# Reading a minibinder interface on molybdopterin synthase

The target is the catalytic subunit of molybdopterin synthase from Acinetobacter, an enzyme of molybdenum cofactor biosynthesis.

Target sequence: MTFSRIQDTPLRVESFAPIQQFPQCGGIGVFIGTVRNHHDGQAVQALKYTAYAPVAEKMIRQIEQDIQQKHQVHYVRVIHRVGYLDIGEKAILAIAYAEHRREAFAACEEAVERVKHEVPVWKEEFYLDGTSQFVSGCCIRHDHATV

The starting binder has 69 residues: EIVRVRLSDDDGNEMVLEIPLDLLTEEEQRAVRQGGSFTEDVDPDSVLELRYYREDGVLILDISLRRKQ

Predicted complex (target, then binder):
Amino acid sequence: MTFSRIQDTPLRVESFAPIQQFPQCGGIGVFIGTVRNHHDGQAVQALKYTAYAPVAEKMIRQIEQDIQQKHQVHYVRVIHRVGYLDIGEKAILAIAYAEHRREAFAACEEAVERVKHEVPVWKEEFYLDGTSQFVSGCCIRHDHATV
Amino acid sequence: EIVRVRLSDDDGNEMVLEIPLDLLTEEEQRAVRQGGSFTEDVDPDSVLELRYYREDGVLILDISLRRKQ
Repeated sequence: MTFSRIQDTPLRVESFAPIQQFPQCGGIGVFIGTVRNHHDGQAVQALKYTAYAPVAEKMIRQIEQDIQQKHQVHYVRVIHRVGYLDIGEKAILAIAYAEHRREAFAACEEAVERVKHEVPVWKEEFYLDGTSQFVSGCCIRHDHATV
Repeated sequence: EIVRVRLSDDDGNEMVLEIPLDLLTEEEQRAVRQGGSFTEDVDPDSVLELRYYREDGVLILDISLRRKQ
């Protein structure tokens, strides 16, 4: 079975586990990013994520492959939720299978970091005062000269 | 061959990526080579506006996320 890396339904960890068995793996790393109730001192009511899926899908797949090779892990998947999310909902999920826990967690951490910095996902924050604002991820800055 | 992908929104945020042309779908690759534009309804409140063109010899894909009125 295949799945999209861009999902408009609630994320479930078990839906993204590998079909193939990895009996040599003794570590499964999971990261779940959830919607917080604040950002930069403002109270957040909800988030909305939007993606251009054709490009986002391919970029996430490339990141997964790069991370598997770099960390010598057997399986890495990252899934990003789109649409409106309430406080506490899962926005991003990463899962990694590795021989040991250290590699699994390192792969999860780097995979999420790369997706948040490199994949075209728009984020809009909705505040308690009824206003909203598109916000950039941590890498979208005035400093576009970074490699 | 590369394509410069520019992302923008209604509140002034921008992001620029450069990707290989072959990461695009065949339809997108044709659109980048020929130029053009289209819109895609992504939900009841938003639309993506895509523009494909060449600027100073560079292939460009602009993707703007717009709020619907």

The target's site includes a strand carrying K48 and T50, the loop residue Y52, and a helix running through P54, V55, K58, M59 and Q62. It continues from K116 through P120 and W122 to E124, and takes in the stretch around F134.

Structures and outcomes are computed, not measured, so every verdict on binding is a prediction from a modelled interface. Each candidate makes one or more swaps in the binder and is compared with the running best, initially the starting sequence.

## 1. What do E14I, E28L, F38Y and L65M do together?

Predicted binding is far weaker, and the model cannot place the binder with confidence. In the starting design, helix residue E28 hydrogen-bonds to target Y52, which a leucine side chain cannot do. Strand residue L65 rests against target T50, W122 and F134, while E14 and F38 are peripheral. With no reliable structure, no single swap can be blamed.

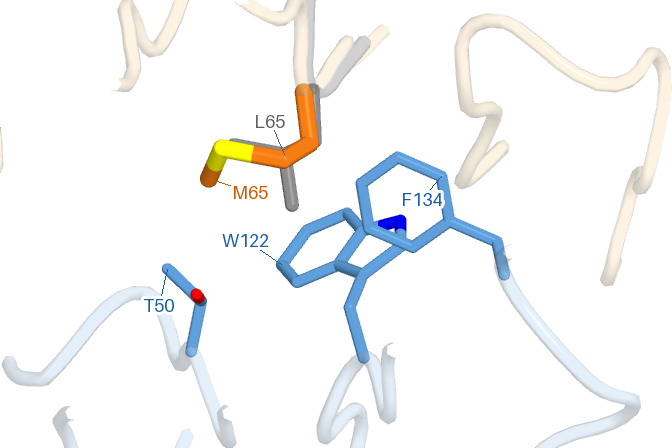
L65M beside target T50, W122 and F134, with the old side chain gray, the new one orange and target residues blue. Dashes in these pictures mark polar contacts in a single prediction; the text follows the consensus of the predictions, so the two can differ.

## 2. What follows from L23I and V42I?

The score is about level, so the starting design stays. Loop position 23 keeps its backbone hydrogen bond to target K58 and adds some packing there. Strand position 42 meets target T50 either way. These similar aliphatic side chains appear interchangeable here.

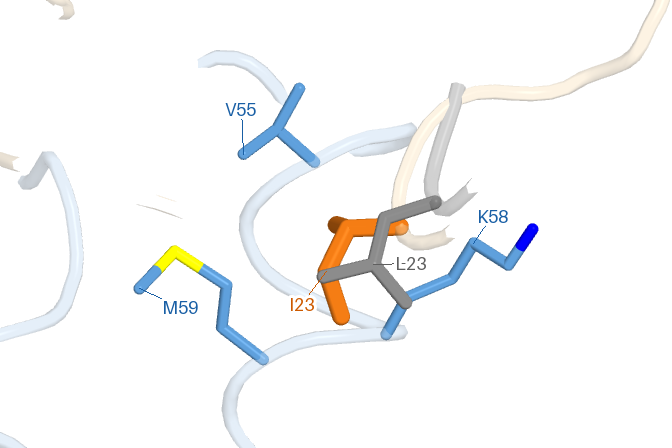
L23I with target V55, K58 and M59.

## 3. Does E40Q change the prediction?

The predicted effect is neutral, and the swap is set aside. This strand position only grazes target Y52 as either glutamate or glutamine, so its charge seems to matter little.

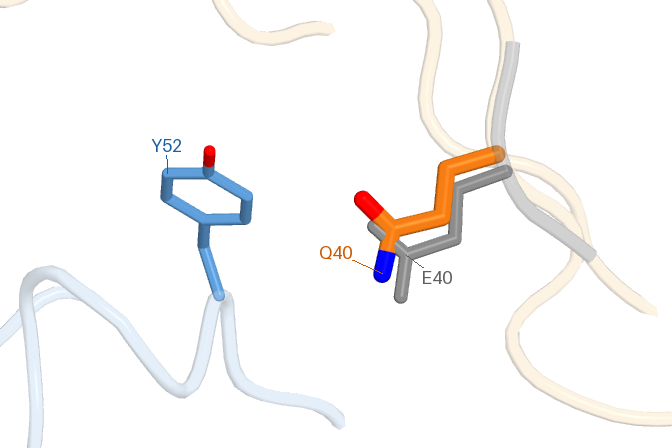
E40Q with target Y52.

## 4. How does M15R fare?

The modelled interaction gets far stronger, and this candidate becomes the running best. Methionine, on the binder's second strand, lay against target C139 and I140. Arginine instead hydrogen-bonds to the backbone of target K116, H117, V119 and V121.

This is where a target helix ends, and helix ends typically leave carbonyl oxygens unpaired. A long side chain tipped with positively charged hydrogen-bond donors suits such a place, which probably explains the gain.

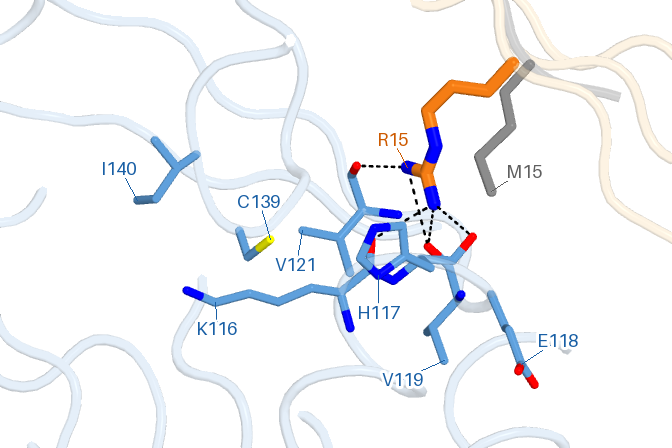
M15R with target K116, H117, E118, V119, V121, C139 and I140.

## 5. What happens with L17N?

Predicted binding is essentially unchanged, and L17 stays. Leucine on this strand covers target E118, V119 and P120, while asparagine reaches only E118. Binder D10 picks up target F134, and binder L23 loses its backbone bond to K58. The leucine's extra packing appears dispensable.

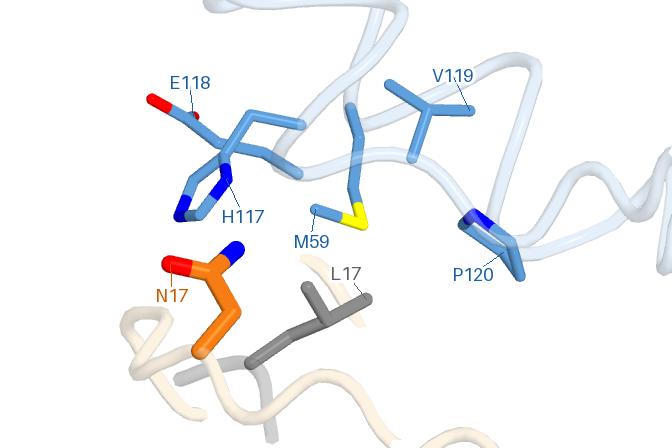
L17N with target M59, H117, E118, V119 and P120.

## 6. Where do E40I, D43P, L48F and L65M lead?

The candidate is inferior by the score and is dropped. Proline at strand position 43 removes a salt bridge to target K48, although binder D45 forms one instead. F48 adds target T50 and A51 to the leucine's contacts with Y52 and W122, while binder V42 leaves T50. Positions 40 and 65 keep much the same contacts.

Proline lacks a backbone NH and often disturbs strands, making D43P a plausible but unproven cause.

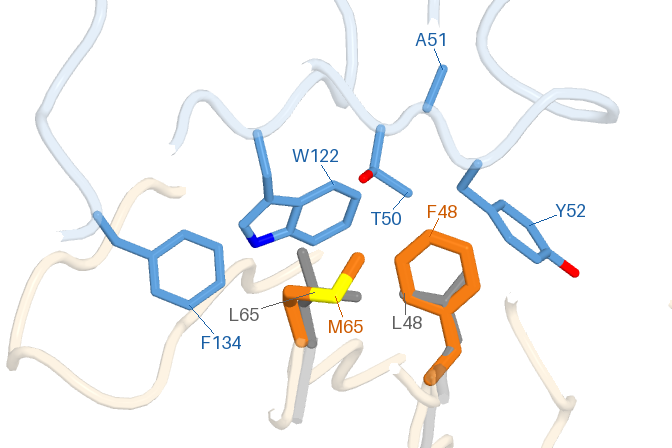
L48F and L65M with target T50, A51, Y52, W122 and F134.

## 7. What comes of pairing I19V with L48F?

The predicted effect is positive, and both swaps enter the running best. V19, on the second strand, touches target V55 as well as M59. On the fourth strand, F48 again spreads across target T50, A51, Y52 and W122, and binder V42 again loses T50.

A phenyl ring plausibly suits this aromatic patch, though the two swaps share the credit. L48F was also in candidate 6, so a failed combination need not condemn every member.

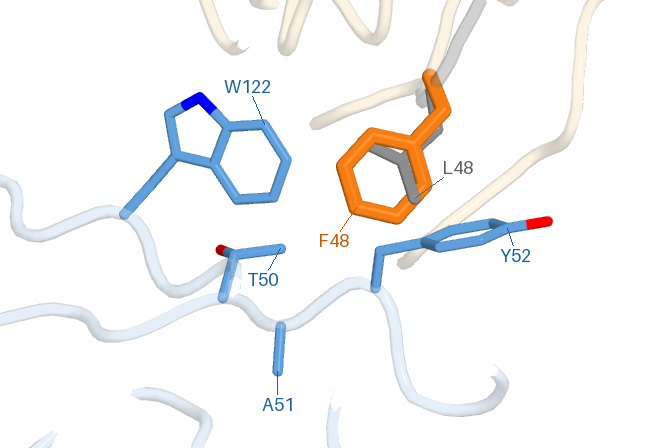
L48F with target T50, A51, Y52 and W122.

## 8. What do D9Q, L23E, T25S and S46P bring?

The modelled interaction gets much weaker, with no dependable placement of the binder, and all four are discarded. Beforehand, binder D9 lies against target F134 and L23 against K58, while T25 and S46 are marginal. A charge replacing the loop leucine or a proline entering a strand could be responsible, but the contacts cannot decide.

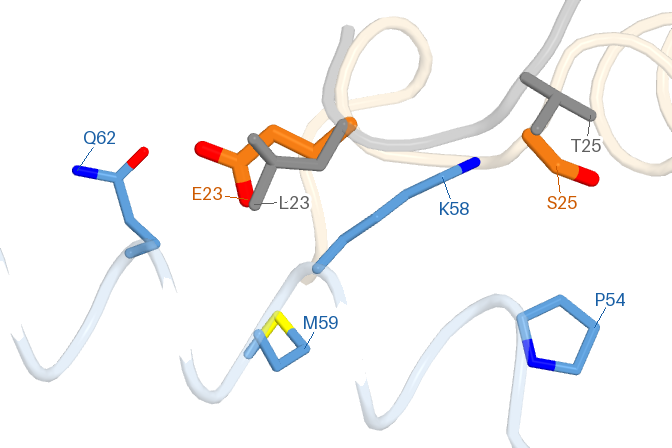
L23E and T25S with target P54, K58, M59 and Q62, the variant laid onto the earlier design's pose.

## 9. How does the binder respond to L7I and L17W?

It is far inferior by the score, and neither swap is kept. I7, on the first strand, retains the contacts with target P120 and W122. W17 reaches target M59 and hydrogen-bonds to the E118 backbone, but leaves V119. Binder R15 loses its bond to K116, and binder D11 and N13 lose target Q133 and V135.

Since position 17 tolerated the smaller asparagine, tryptophan may be crowding its neighbours, although L7I could also contribute.

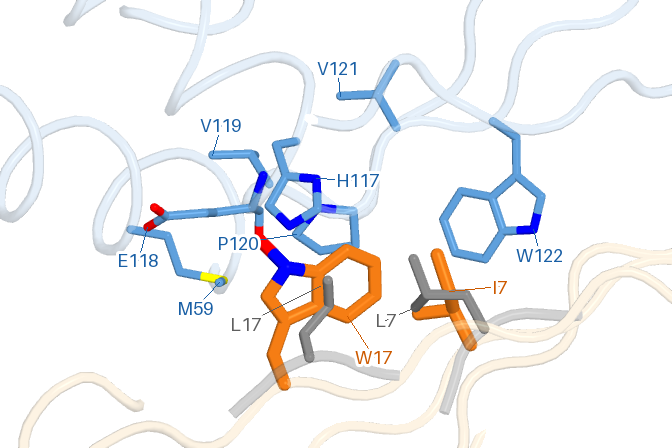
L17W and L7I with target M59, H117, E118, V119, P120, V121 and W122.

## 10. What is the effect of R15Y with V19W?

Predicted binding is much weaker, so R15 and V19 remain. Tyrosine trades arginine's backbone bonds for a bond to the target's E118 backbone and packing against P120, C139 and I140. W19 extends to target K58. The binder sits differently, and its S8 loses the backbone bond to target W122.

Losing arginine's donors fits the lesson of candidate 4, but the bulk at 19 may also displace the binder.

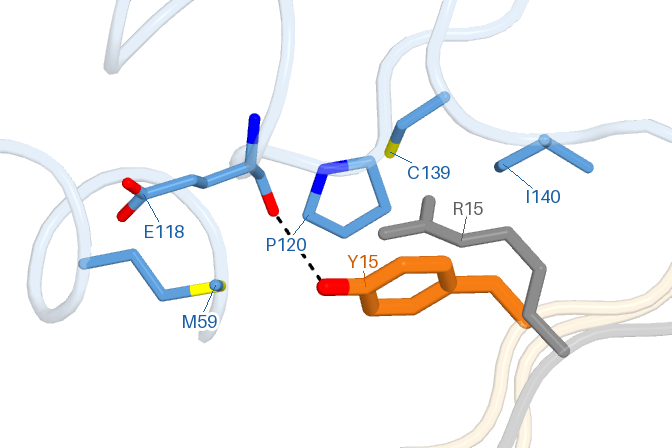
R15Y with target M59, E118, P120, C139 and I140, the old binder laid onto the new pose.

## 11. How do D9E and L50N compare with the running best?

Their predicted effect is negative, and they are left behind. The longer E9 touches target W122 as well as F134, while binder D11 and N13 lose Q133 and V135. On the fourth strand, N50 gives up most of leucine's contact with target Y52. Either a disturbed hairpin around position 9 or lost hydrophobic cover could account for the decline.

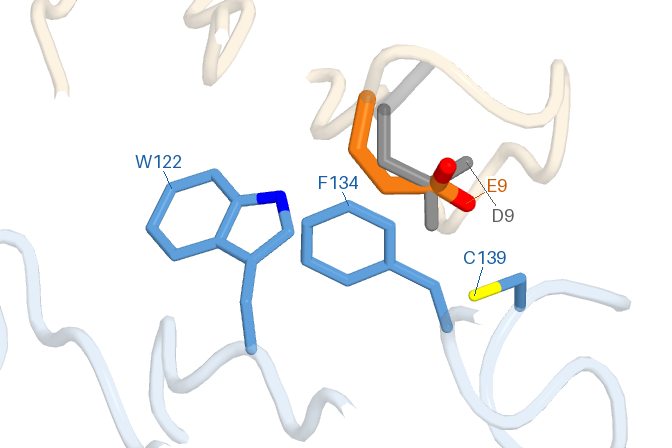
D9E with target W122, F134 and C139.

## 12. What results from L23F, E28D, S46L and L61M?

This candidate is superior by the score, and all four swaps join the running best. F23 loses the backbone bond to target K58 but lies across K58, M59 and Q62, while binder D22 takes up a backbone bond to K58. D28 hydrogen-bonds to target Y52, which E28 by now only brushed. L46 leans on target K48, and M61 reaches Y52.

Binder T25 also gains target P54, and D45 trades a bond to Y84 for a salt bridge with K48, though binder L50 leaves Y52. Broader coverage probably helps, but no swap is isolated.

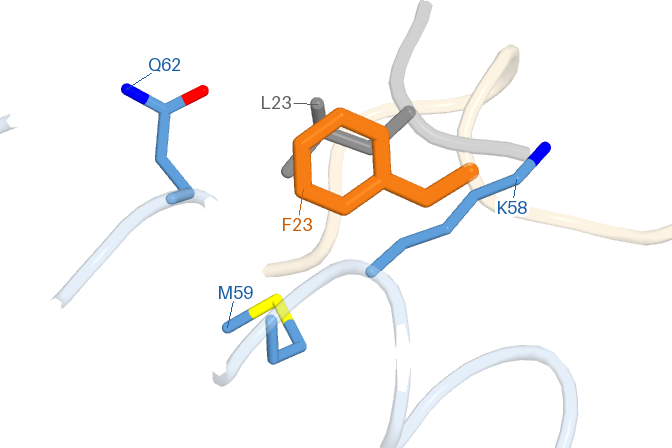
L23F with target K58, M59 and Q62.

## 13. What happens under F23I and F48A?

The modelled interaction gets weaker, so both phenylalanines stay. I23 regains the backbone bond to target K58 but loses Q62. A48 is too short to keep contact with target T50, Y52 or W122, and new contacts from binder L46 and L50 apparently fail to compensate. A gap over the aromatic patch is a likely cost, though both swaps may matter.

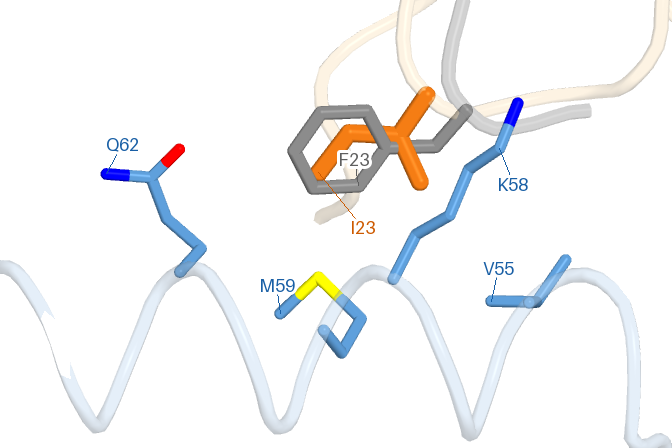
F23I with target V55, K58, M59 and Q62.

## 14. What does D28W do alone?

The predicted effect is strongly negative, and D28 is retained. Tryptophan loses the hydrogen bond to target Y52 and hardly meets that ring. Binder D22 and T25 also lose target K58 and P54.

Earlier designs managed with E28 only brushing Y52, so the missing bond is probably not the whole explanation. The large ring may unsettle the neighbouring binder loop.

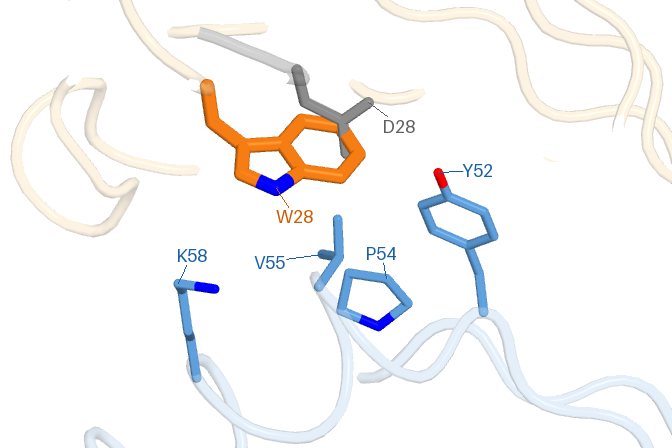
D28W with target Y52, P54, V55 and K58, the old binder laid onto the new pose.

## 15. Where do F23W, L50K, R54K and M61L leave the design?

Predicted binding is about the same, and the running best stands. W23 covers target K58 and M59 but not Q62, and L61 keeps Y52. Binder positions 50 and 54 have little or no target contact either way.

Binder R15 loses its bonds to target H117, V119 and V121, while binder L24 and T25 gain Y52 and D9 gains W122. These changes may offset one another, but the contacts do not clearly explain the level result.

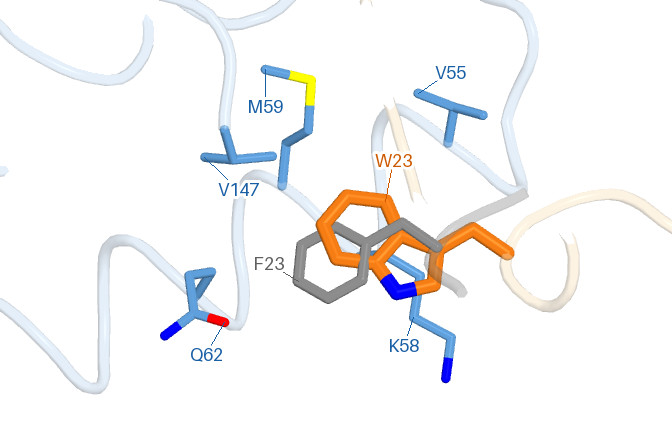
F23W with target V55, K58, M59, Q62 and V147.

## 16. Does D45S make a difference?

The score hardly moves, and D45 stays. In this loop, serine replaces the salt bridge to target K48 with a hydrogen bond. A neutral polar partner seems sufficient, perhaps because binder D43 also pairs with that lysine.

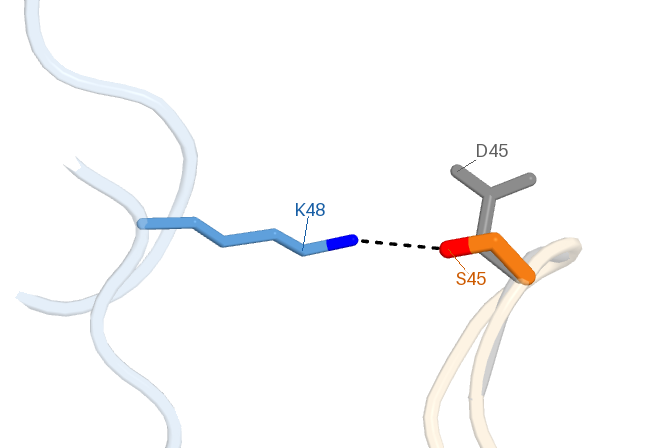
D45S with target K48.

## 17. What does E40Y offer?

The modelled interaction holds steady, and the swap is not adopted. Tyrosine settles against target Y52, as does binder L50. As with E40Q, this strand position appears permissive, and added contact need not improve the prediction.

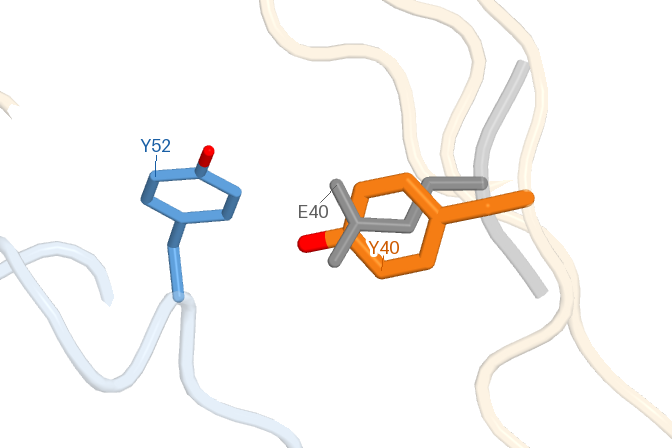
E40Y with target Y52.

## 18. How do L7F and D9R fare together?

Predicted binding is far weaker, and both are rejected. F7 adds target E118 and V119 to P120 and W122. R9 leaves target F134 for V121, W122 and the K116 backbone. The binder moves, and its D11 loses Q133 and F134, including the backbone bond.

R9 may compete for the region R15 already serves, or the larger F7 may push the strand out of place.

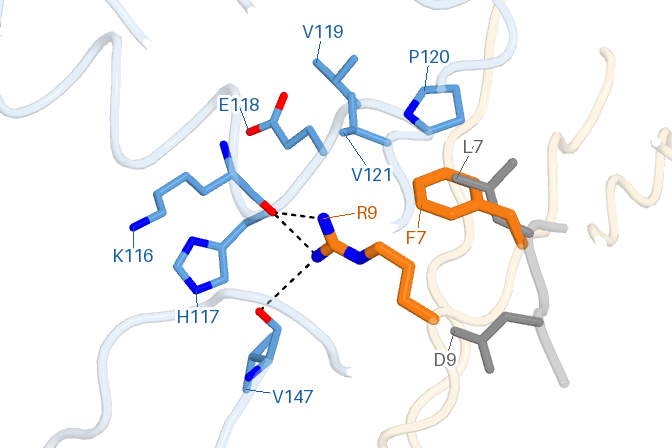
D9R and L7F with target K116, H117, E118, V119, P120, V121 and V147, the old binder laid onto the new pose.

## What this target wants from a binder

The overall best is candidate 12: EIVRVRLSDDDGNERVLEVPLDFLTEEDQRAVRQGGSFTEDVDPDLVFELRYYREDGVLIMDISLRRKQ

It carries M15R, I19V, L23F, E28D, S46L, L48F and L61M. Its modelled interface is confident, and its predicted binding is far stronger than the start's.

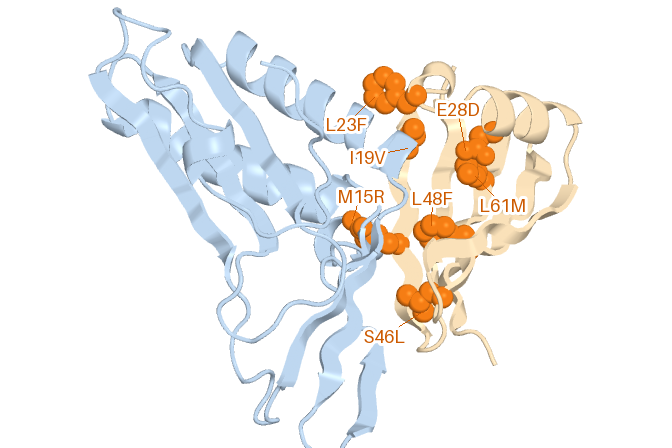
The final complex, with the target pale blue, the binder pale orange and side chains that differ from the start as orange spheres.

The predictions most clearly favor arginine at binder position 15, donating hydrogen bonds to the target backbone between K116 and V121. They also favor hydrophobic cover for target Y52 and W122, supplied by binder L7, F48, M61, I63 and L65. Along the target helix, they favor a compact V19, an aromatic residue at 23, and a short polar D28 reaching Y52, although these arrived in combinations.

The best design also keeps binder S8 bonded to the target's W122 backbone, and D9, D11 and N13 around F134. Binder D43 and D45 pair with target K48, and R67 with E124. Positions 40 and 45 tolerate the alternatives tried, and 17 tolerates asparagine.

The predictions argue against tryptophan at 28. With less certainty, because the swaps were combined, they also disfavor tryptophan at 17 or 19, tyrosine at 15, alanine at 48, changes at 7 and 9, and proline in the strands.